# Substitutions in a minibinder against a Streptomyces transcriptional regulator

The surface this binder covered was a patch of loops and strands on a putative Streptomyces transcriptional regulator with a cyclic nucleotide-binding domain. A long loop rich in alanine, glycine, valine and proline offered small nonpolar groups and exposed backbone. Nearby strands added threonines, a methionine and several charged side chains.

Target sequence: MVNGVREPRGAAARAFSAGEEALLRGAGRPKEWPAGAVVLVEGGPPEGVVLIHEGLVKTTADTPGGYTSLLAVRGPGELVGELSCLDRRPRSATVMAVRPVRGTVIAADRFLRLLEQHDALALSLVRSITGRLRASDRLRADQGALPAQARVARVLLDLALHHGAGVPRAPGARVVALSQSEVASASGTSRESVVRALRQLQRDGVVSTARGRITVHDLRALAHWTDPPGARTPHRRPGAPAGRCHR

Starting design, a helical minibinder of 72 residues: MAYWEDLSEEDRDENARELAELIVEVVKYRKSQGYSKEEIEEKVERFLRHFSRYFSPENIAYLRRKAERAIR

All structures were computed, and every effect came from comparing predicted interfaces, so nothing here was measured. In each round, a script made substitutions in the best binder so far, called the parent.

## Round 1: E25W/Y29K

In the binder's first helix, E25 sat near the like-charged target E47, while Y29 lay against target G44, P45, P46 and P90. The predicted outcome of E25W/Y29K was a loss of binding, and the starting design remained the parent.

The binder shifted, with W25 taking over target G44, P45 and P46 and K29 finding no steady partner. Losing the tyrosine ring may have outweighed relief of the charge repulsion, although neither substitution was tested alone.

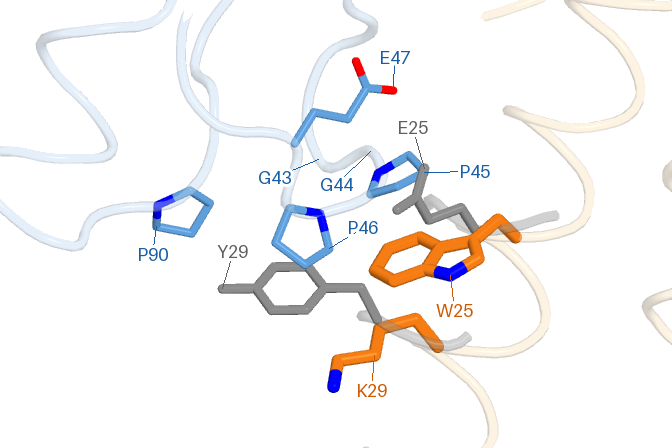
E25W/Y29K beside target G44, P45, P46, E47 and P90, with old side chains in gray, new ones in orange and target residues in blue. Throughout, dashed lines are the polar contacts of just the one model drawn; the text goes by what most predictions agree on, which may be fewer bonds.

## Round 2: R30W/R69E

Binder R30, in the first helix, only grazed target G43, and R69, in the third, had no steady contact. R30W/R69E improved modelled binding and became the parent.

W30 hydrogen-bonded to the backbone of target G43. Elsewhere, binder V26 reached target G44 and binder R46 bonded to the backbone of target D62, while binder Y29 left target P90. Glycine leaves its backbone accessible to an indole NH, making W30 the likelier contributor, but its effect was not separated from that of E69.

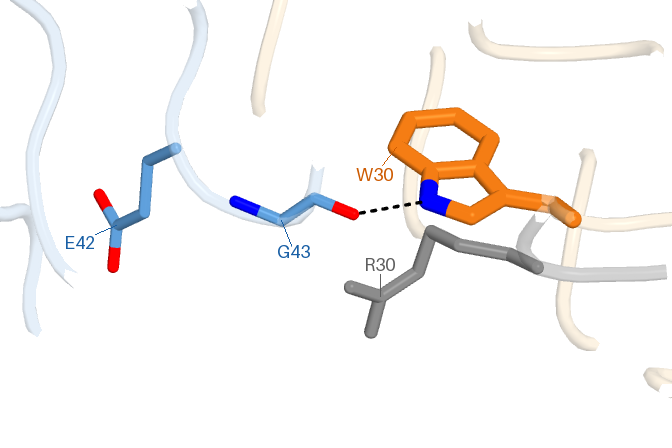
R30W beside target E42 and G43.

## Round 3: Y54K

Y54, in the binder's second helix, hydrogen-bonded to target K58 and rested against K58 and M96. The Y54K mutant was expected to bind less avidly than the parent and was dropped.

K54 still touched target M96 but no longer engaged K58. A lysine cannot accept a hydrogen bond from another lysine, and their matching charges probably added to the cost.

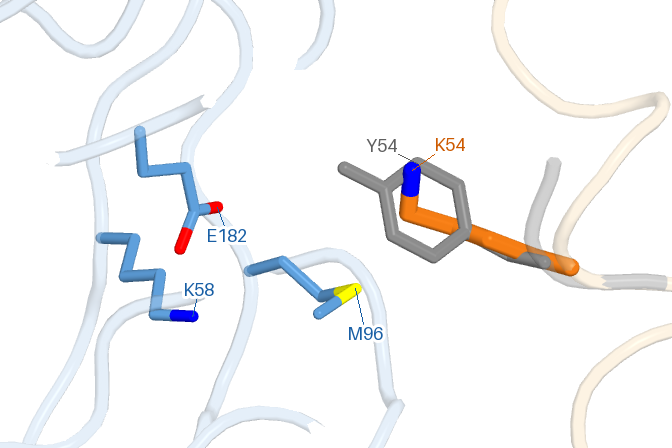
Y54K near target K58, M96 and E182.

## Round 4: W4L

In the binder's N-terminal loop, W4 touched target A35, M96 and V98 and shared a backbone hydrogen bond with V98. W4L brought no real change in predicted binding, so the parent stayed.

Leucine gave up target A35 but kept the other packing and the backbone bond. A smaller hydrophobic side chain apparently sufficed while the main chains remained paired.

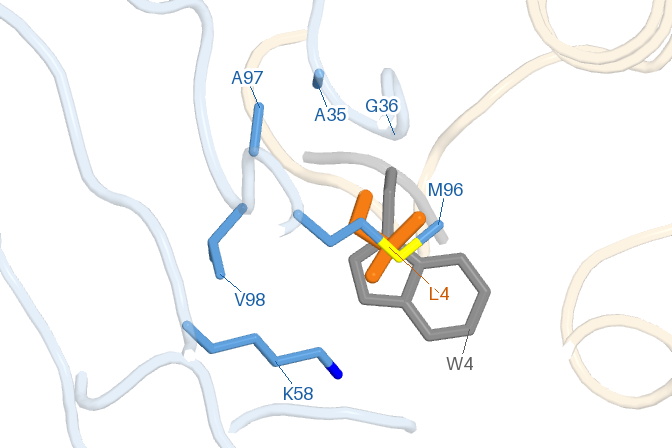
W4L among target A35, M96, A97 and V98.

## Round 5: N15F/Y29V

Both positions lay in the binder's first helix, where N15 hydrogen-bonded to the backbone of target A35 and Y29 covered target G44, P45 and P46. Relative to the parent, N15F/Y29V sharply reduced computed binding and was discarded.

The binder adopted a different pose, with F15 against target A122, L123 and V126 and V29 just brushing target L133. Both original attachments were gone, and this round could not show which mattered more.

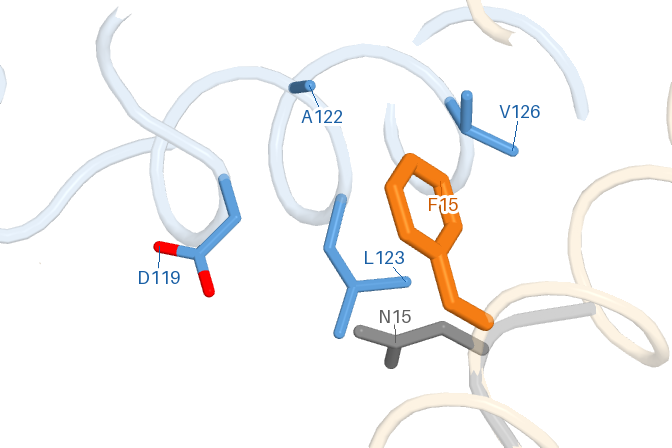
N15F near target D119, A122, L123 and V126, with the parent laid onto the variant's pose.

## Round 6: Y3S/Y54L

Y3, in the binder's N-terminal loop, contacted target V98, R99, A177 and R213, while binder Y54 engaged target K58 and M96. The Y3S/Y54L mutant was predicted to bind far less avidly, and the parent was retained.

No reliable pose emerged, so there were no new contacts to interpret. Leucine cannot make tyrosine's hydrogen bond to target K58, which may have been part of the cause.

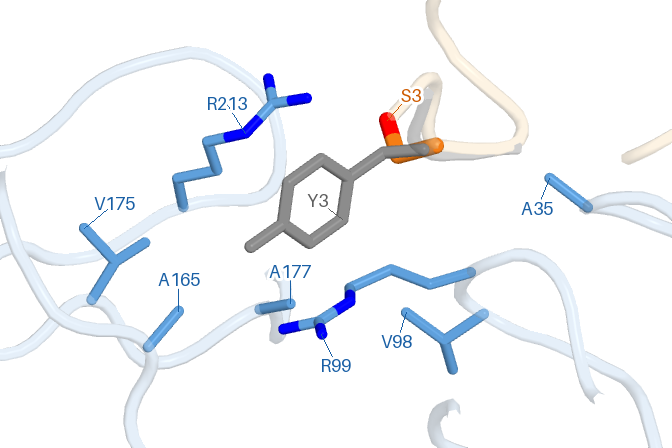
Y3S near target V98, R99, A177 and R213, with the variant laid onto the parent's pose.

## Round 7: L19H/H50N

L19, in the binder's first helix, leaned on target V38, and H50, in the second, touched and hydrogen-bonded to target D62. The outcome of L19H/H50N was a large loss of predicted binding, and the pair was set aside.

H19 contacted target A37 and V38 and bonded to the V38 backbone, while N50 bonded to target T68. Contacts elsewhere fell away, including that of binder V26 with target G44. The new hydrogen bonds may not have repaid the cost of placing a polar ring against valine, though either substitution could have been responsible.

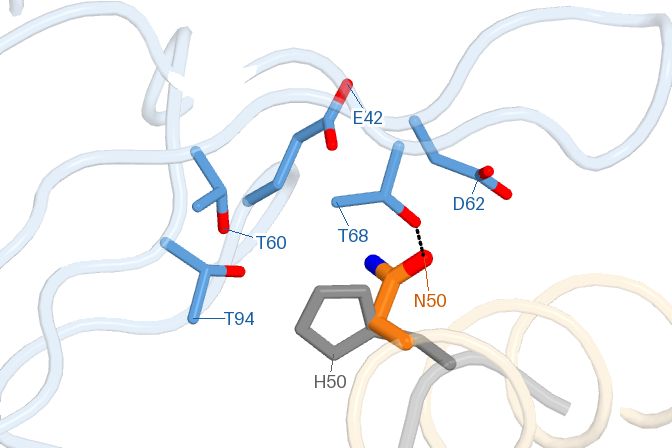
H50N among target T60, D62, T68 and T94.

## Round 8: D6P/Y54H

D6, in the binder's N-terminal loop, formed a salt bridge with target R213, and binder Y54 bonded to target K58. D6P/Y54H weakened modelled binding and was not kept.

P6 had no steady partner, and H54 touched only target M96. The binder's loop also rearranged its contacts, with M1 gaining some as Y3 lost most of its own. The missing salt bridge, proline's backbone restriction and the lost bond to target K58 were all plausible causes.

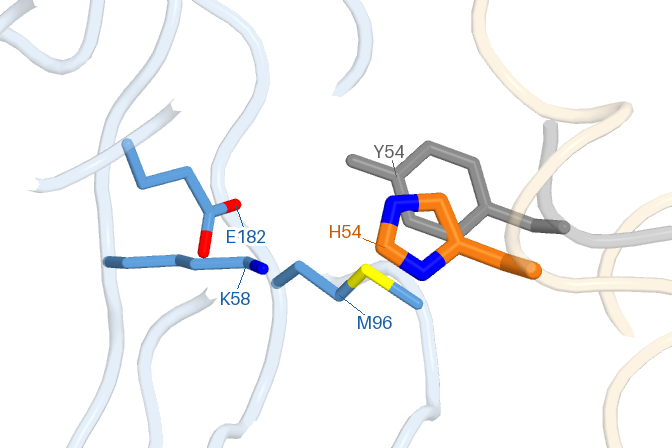
Y54H near target K58, M96 and E182.

## Round 9: Y3V/R49N

Binder Y3 lay across target V98, R99, A177 and R213, whereas R49, in the second helix, scarcely reached target G66. The Y3V/R49N mutant was expected to bind less tightly, leaving the parent in place.

V3 retained only target A177, N49 remained marginal, and binder W4 lost target A35. Reduced packing at position 3 was the most visible change, but that did not establish it as the cause.

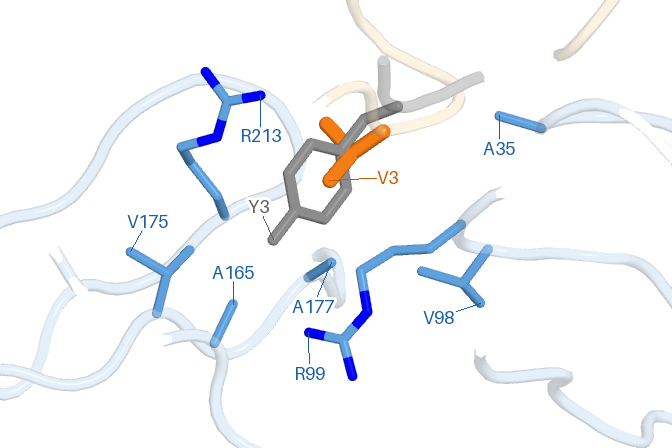
Y3V near target V98, R99, A177 and R213.

## Round 10: N15F

Binder N15, which bonded to the backbone of target A35, was now changed alone. The computed result of N15F was a large loss of binding, and it was rejected.

The binder again took a different pose, with F15 on target L123. Phenylalanine lacks the amide needed for the original bond and may also have been too bulky to sit so close to the target's loop.

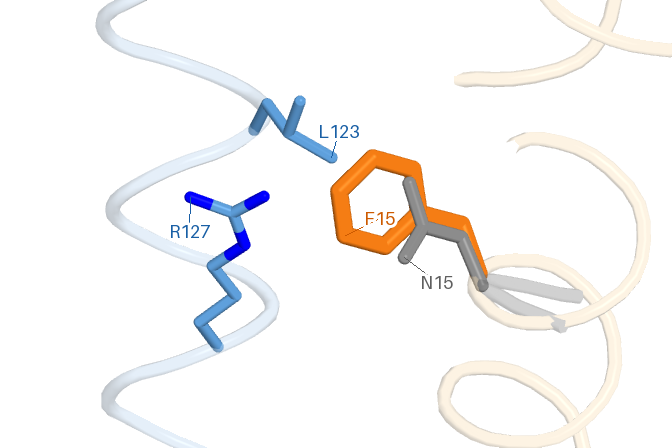
N15F near target L123 and R127, with the parent laid onto the variant's pose.

## Round 11: N15M

Methionine next replaced the same binder asparagine, the partner of target A35. N15M greatly reduced predicted binding, so the parent stood.

This variant could not be placed on the target with confidence. Since a flexible nonpolar chain fared badly just as a rigid ring had, the missing hydrogen bond seemed the likeliest shared explanation.

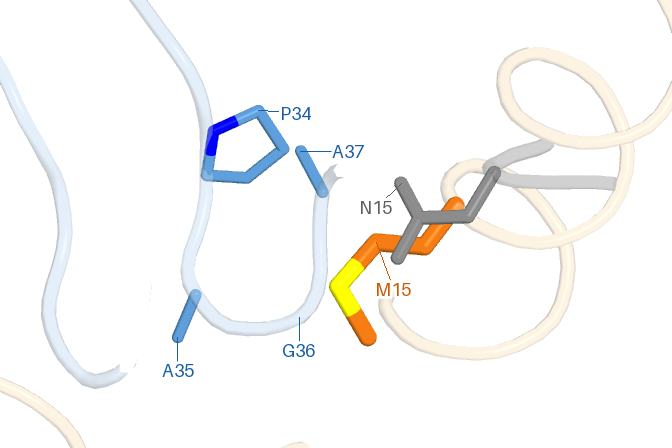
N15M beside target P34, A35, G36 and A37.

## Round 12: F47L

F47, in the binder's second helix, rested on target V41. The F47L mutant was predicted to bind more avidly and became the parent, carrying R30W/R69E with it.

L47 kept the contact with target V41. Binder H50 gained packing and a hydrogen bond with target T68, and binder A2 reached target P100, although the bond from binder R46 to target D62 disappeared. The smaller leucine may have let the helix settle more comfortably against the strands.

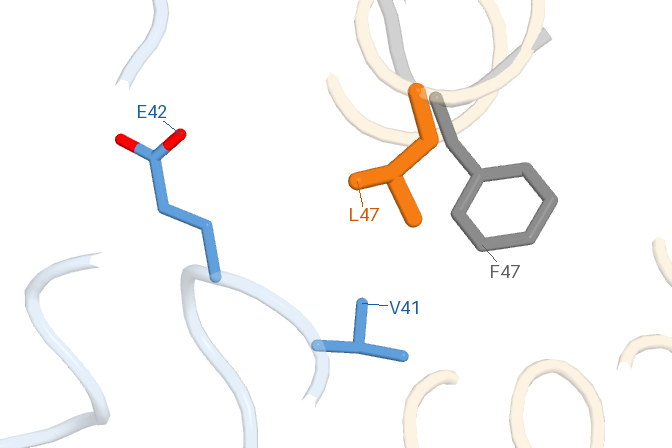
F47L beside target V41 and E42.

## Round 13: H50E/Y54F

Binder H50 now touched target D62 and T68 and bonded to T68, while binder Y54 still bonded to target K58. H50E/Y54F led to a loss of modelled binding and was dropped.

E50 hydrogen-bonded to target T60 and T94 but sat near the like-charged target E42. F54 kept its packing on target K58 and M96 without the hydrogen bond. Repulsion, the missing hydroxyl or both may have outweighed the gains, which included a salt bridge from binder R49 to target D62.

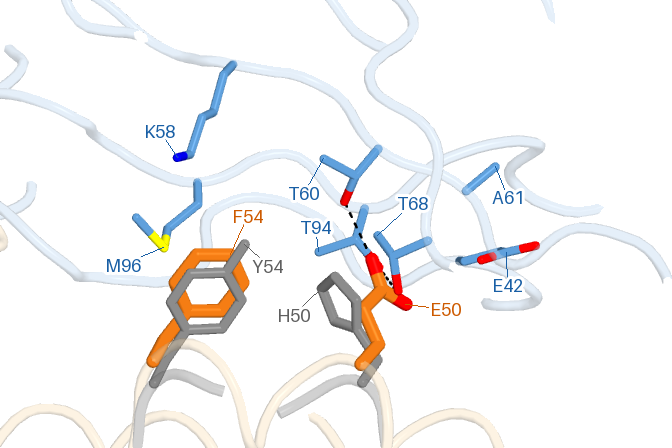
H50E/Y54F among target E42, K58, T60, T68, T94 and M96.

## Round 14: Y29I

The ring of binder Y29 covered target G44, P45 and P46. Compared with the parent, Y29I cut predicted binding severely and was discarded.

No dependable pose was found. Aromatic faces generally pack well against proline and glycine, and a short, branched isoleucine probably could not supply that surface. This reading also fitted the earlier pairs containing Y29K and Y29V.

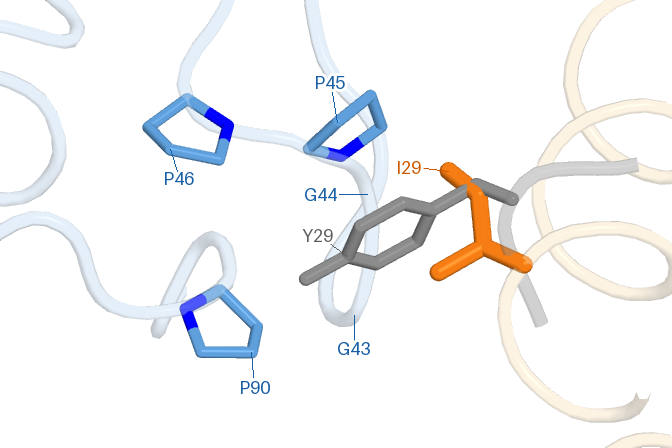
Y29I beside target G44, P45, P46 and P90.

## Round 15: H50F/Y54F

Phenylalanine replaced both binder H50 and Y54, the hydrogen-bond partners of target T68 and K58, respectively. The H50F/Y54F mutant was expected to bind less avidly and was not carried forward.

F50 spread over target T60, T68, T94 and M96, F54 touched only M96, and binder W4 lost its backbone bond to target V98. Broader nonpolar packing apparently did not make up for the lost hydrogen bonds.

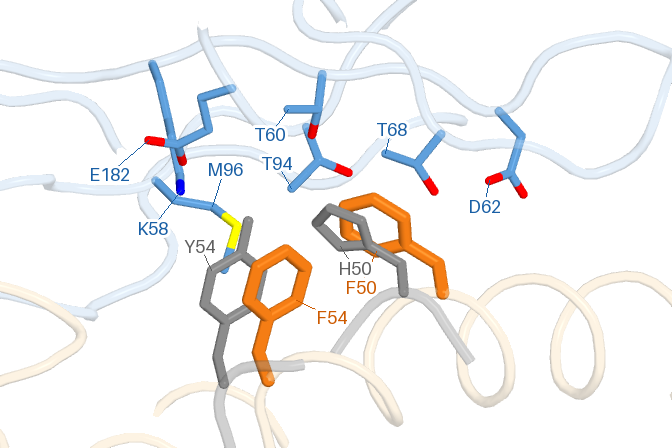
H50F/Y54F among target K58, T60, T68, T94 and M96.

## Round 16: L22V

L22, in the binder's first helix, spanned target V38 and V41. The predicted outcome of L22V was weaker binding, so leucine stayed.

V22 reached only target V41. Valine is shorter and less suited to helices, and its reduced reach offered the simplest explanation.

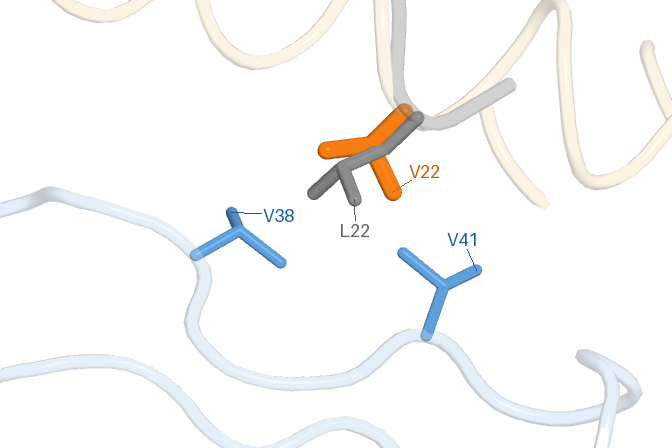
L22V beside target V38 and V41.

## Round 17: Y3T

Binder Y3, still against target V98, R99, A177 and R213, was changed on its own. Y3T did essentially nothing to computed binding, and the parent was kept.

T3 only skimmed the target, and binder A2 lost target P100. The tyrosine's packing therefore seemed dispensable in this parent, a reason not to blame position 3 alone for rounds 6 and 9.

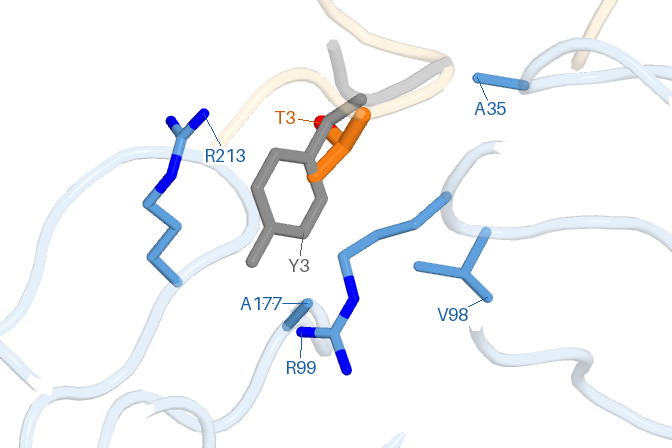
Y3T near target A35, V98, R99, A177 and R213.

## Round 18: A2M

Near the binder's N terminus, A2 sat against target P100. The A2M mutant was expected to bind about as well as the parent and was not adopted.

M2 made only glancing contact with target A35, V98, R99 and P100, suggesting that this edge offered no pocket for a longer side chain.

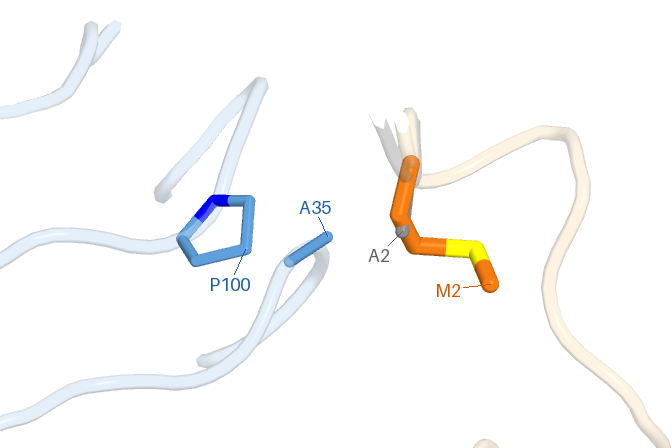
A2M beside target A35 and P100.

## The final design

The best design carried R30W/F47L/R69E, from rounds 2 and 12. It had a confidently modelled interface and was predicted to bind far better than the start.

Final sequence: MAYWEDLSEEDRDENARELAELIVEVVKYWKSQGYSKEEIEEKVERLLRHFSRYFSPENIAYLRRKAEEAIR

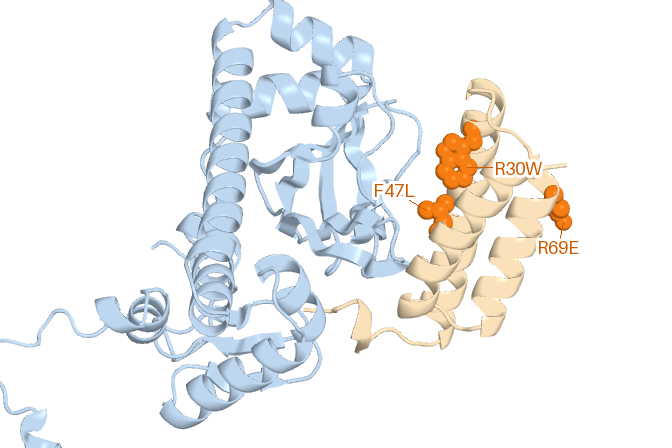
The final complex, with the target in pale blue, the binder in pale orange and the R30W/F47L/R69E side chains as orange spheres.

## What this target wants from a binder

The predictions favored a first helix that matched the target's long loop. That meant asparagine at binder position 15 for the backbone of target A35, leucine at 22 to span target V38 and V41, and tyrosine at 29 over target G44, P45 and P46. Leucine at 19 and tryptophan at 30, facing target V38 and G43, had support only from paired substitutions.

On the second helix, they favored leucine over phenylalanine at 47, and tyrosine at 54 to bond with target K58 while covering M96. Histidine at 50 was never bettered, though never changed alone. The N-terminal loop tolerated individual substitutions at positions 2, 3 and 4, each of which preserved the backbone bond to target V98.

The changes to avoid, by these predictions, were nonpolar residues at 15, loss of the ring at 29, a shorter side chain at 22 and lysine at 54. Several variants gained new contacts and still ranked lower, so an added contact was worth judging against whatever it displaced.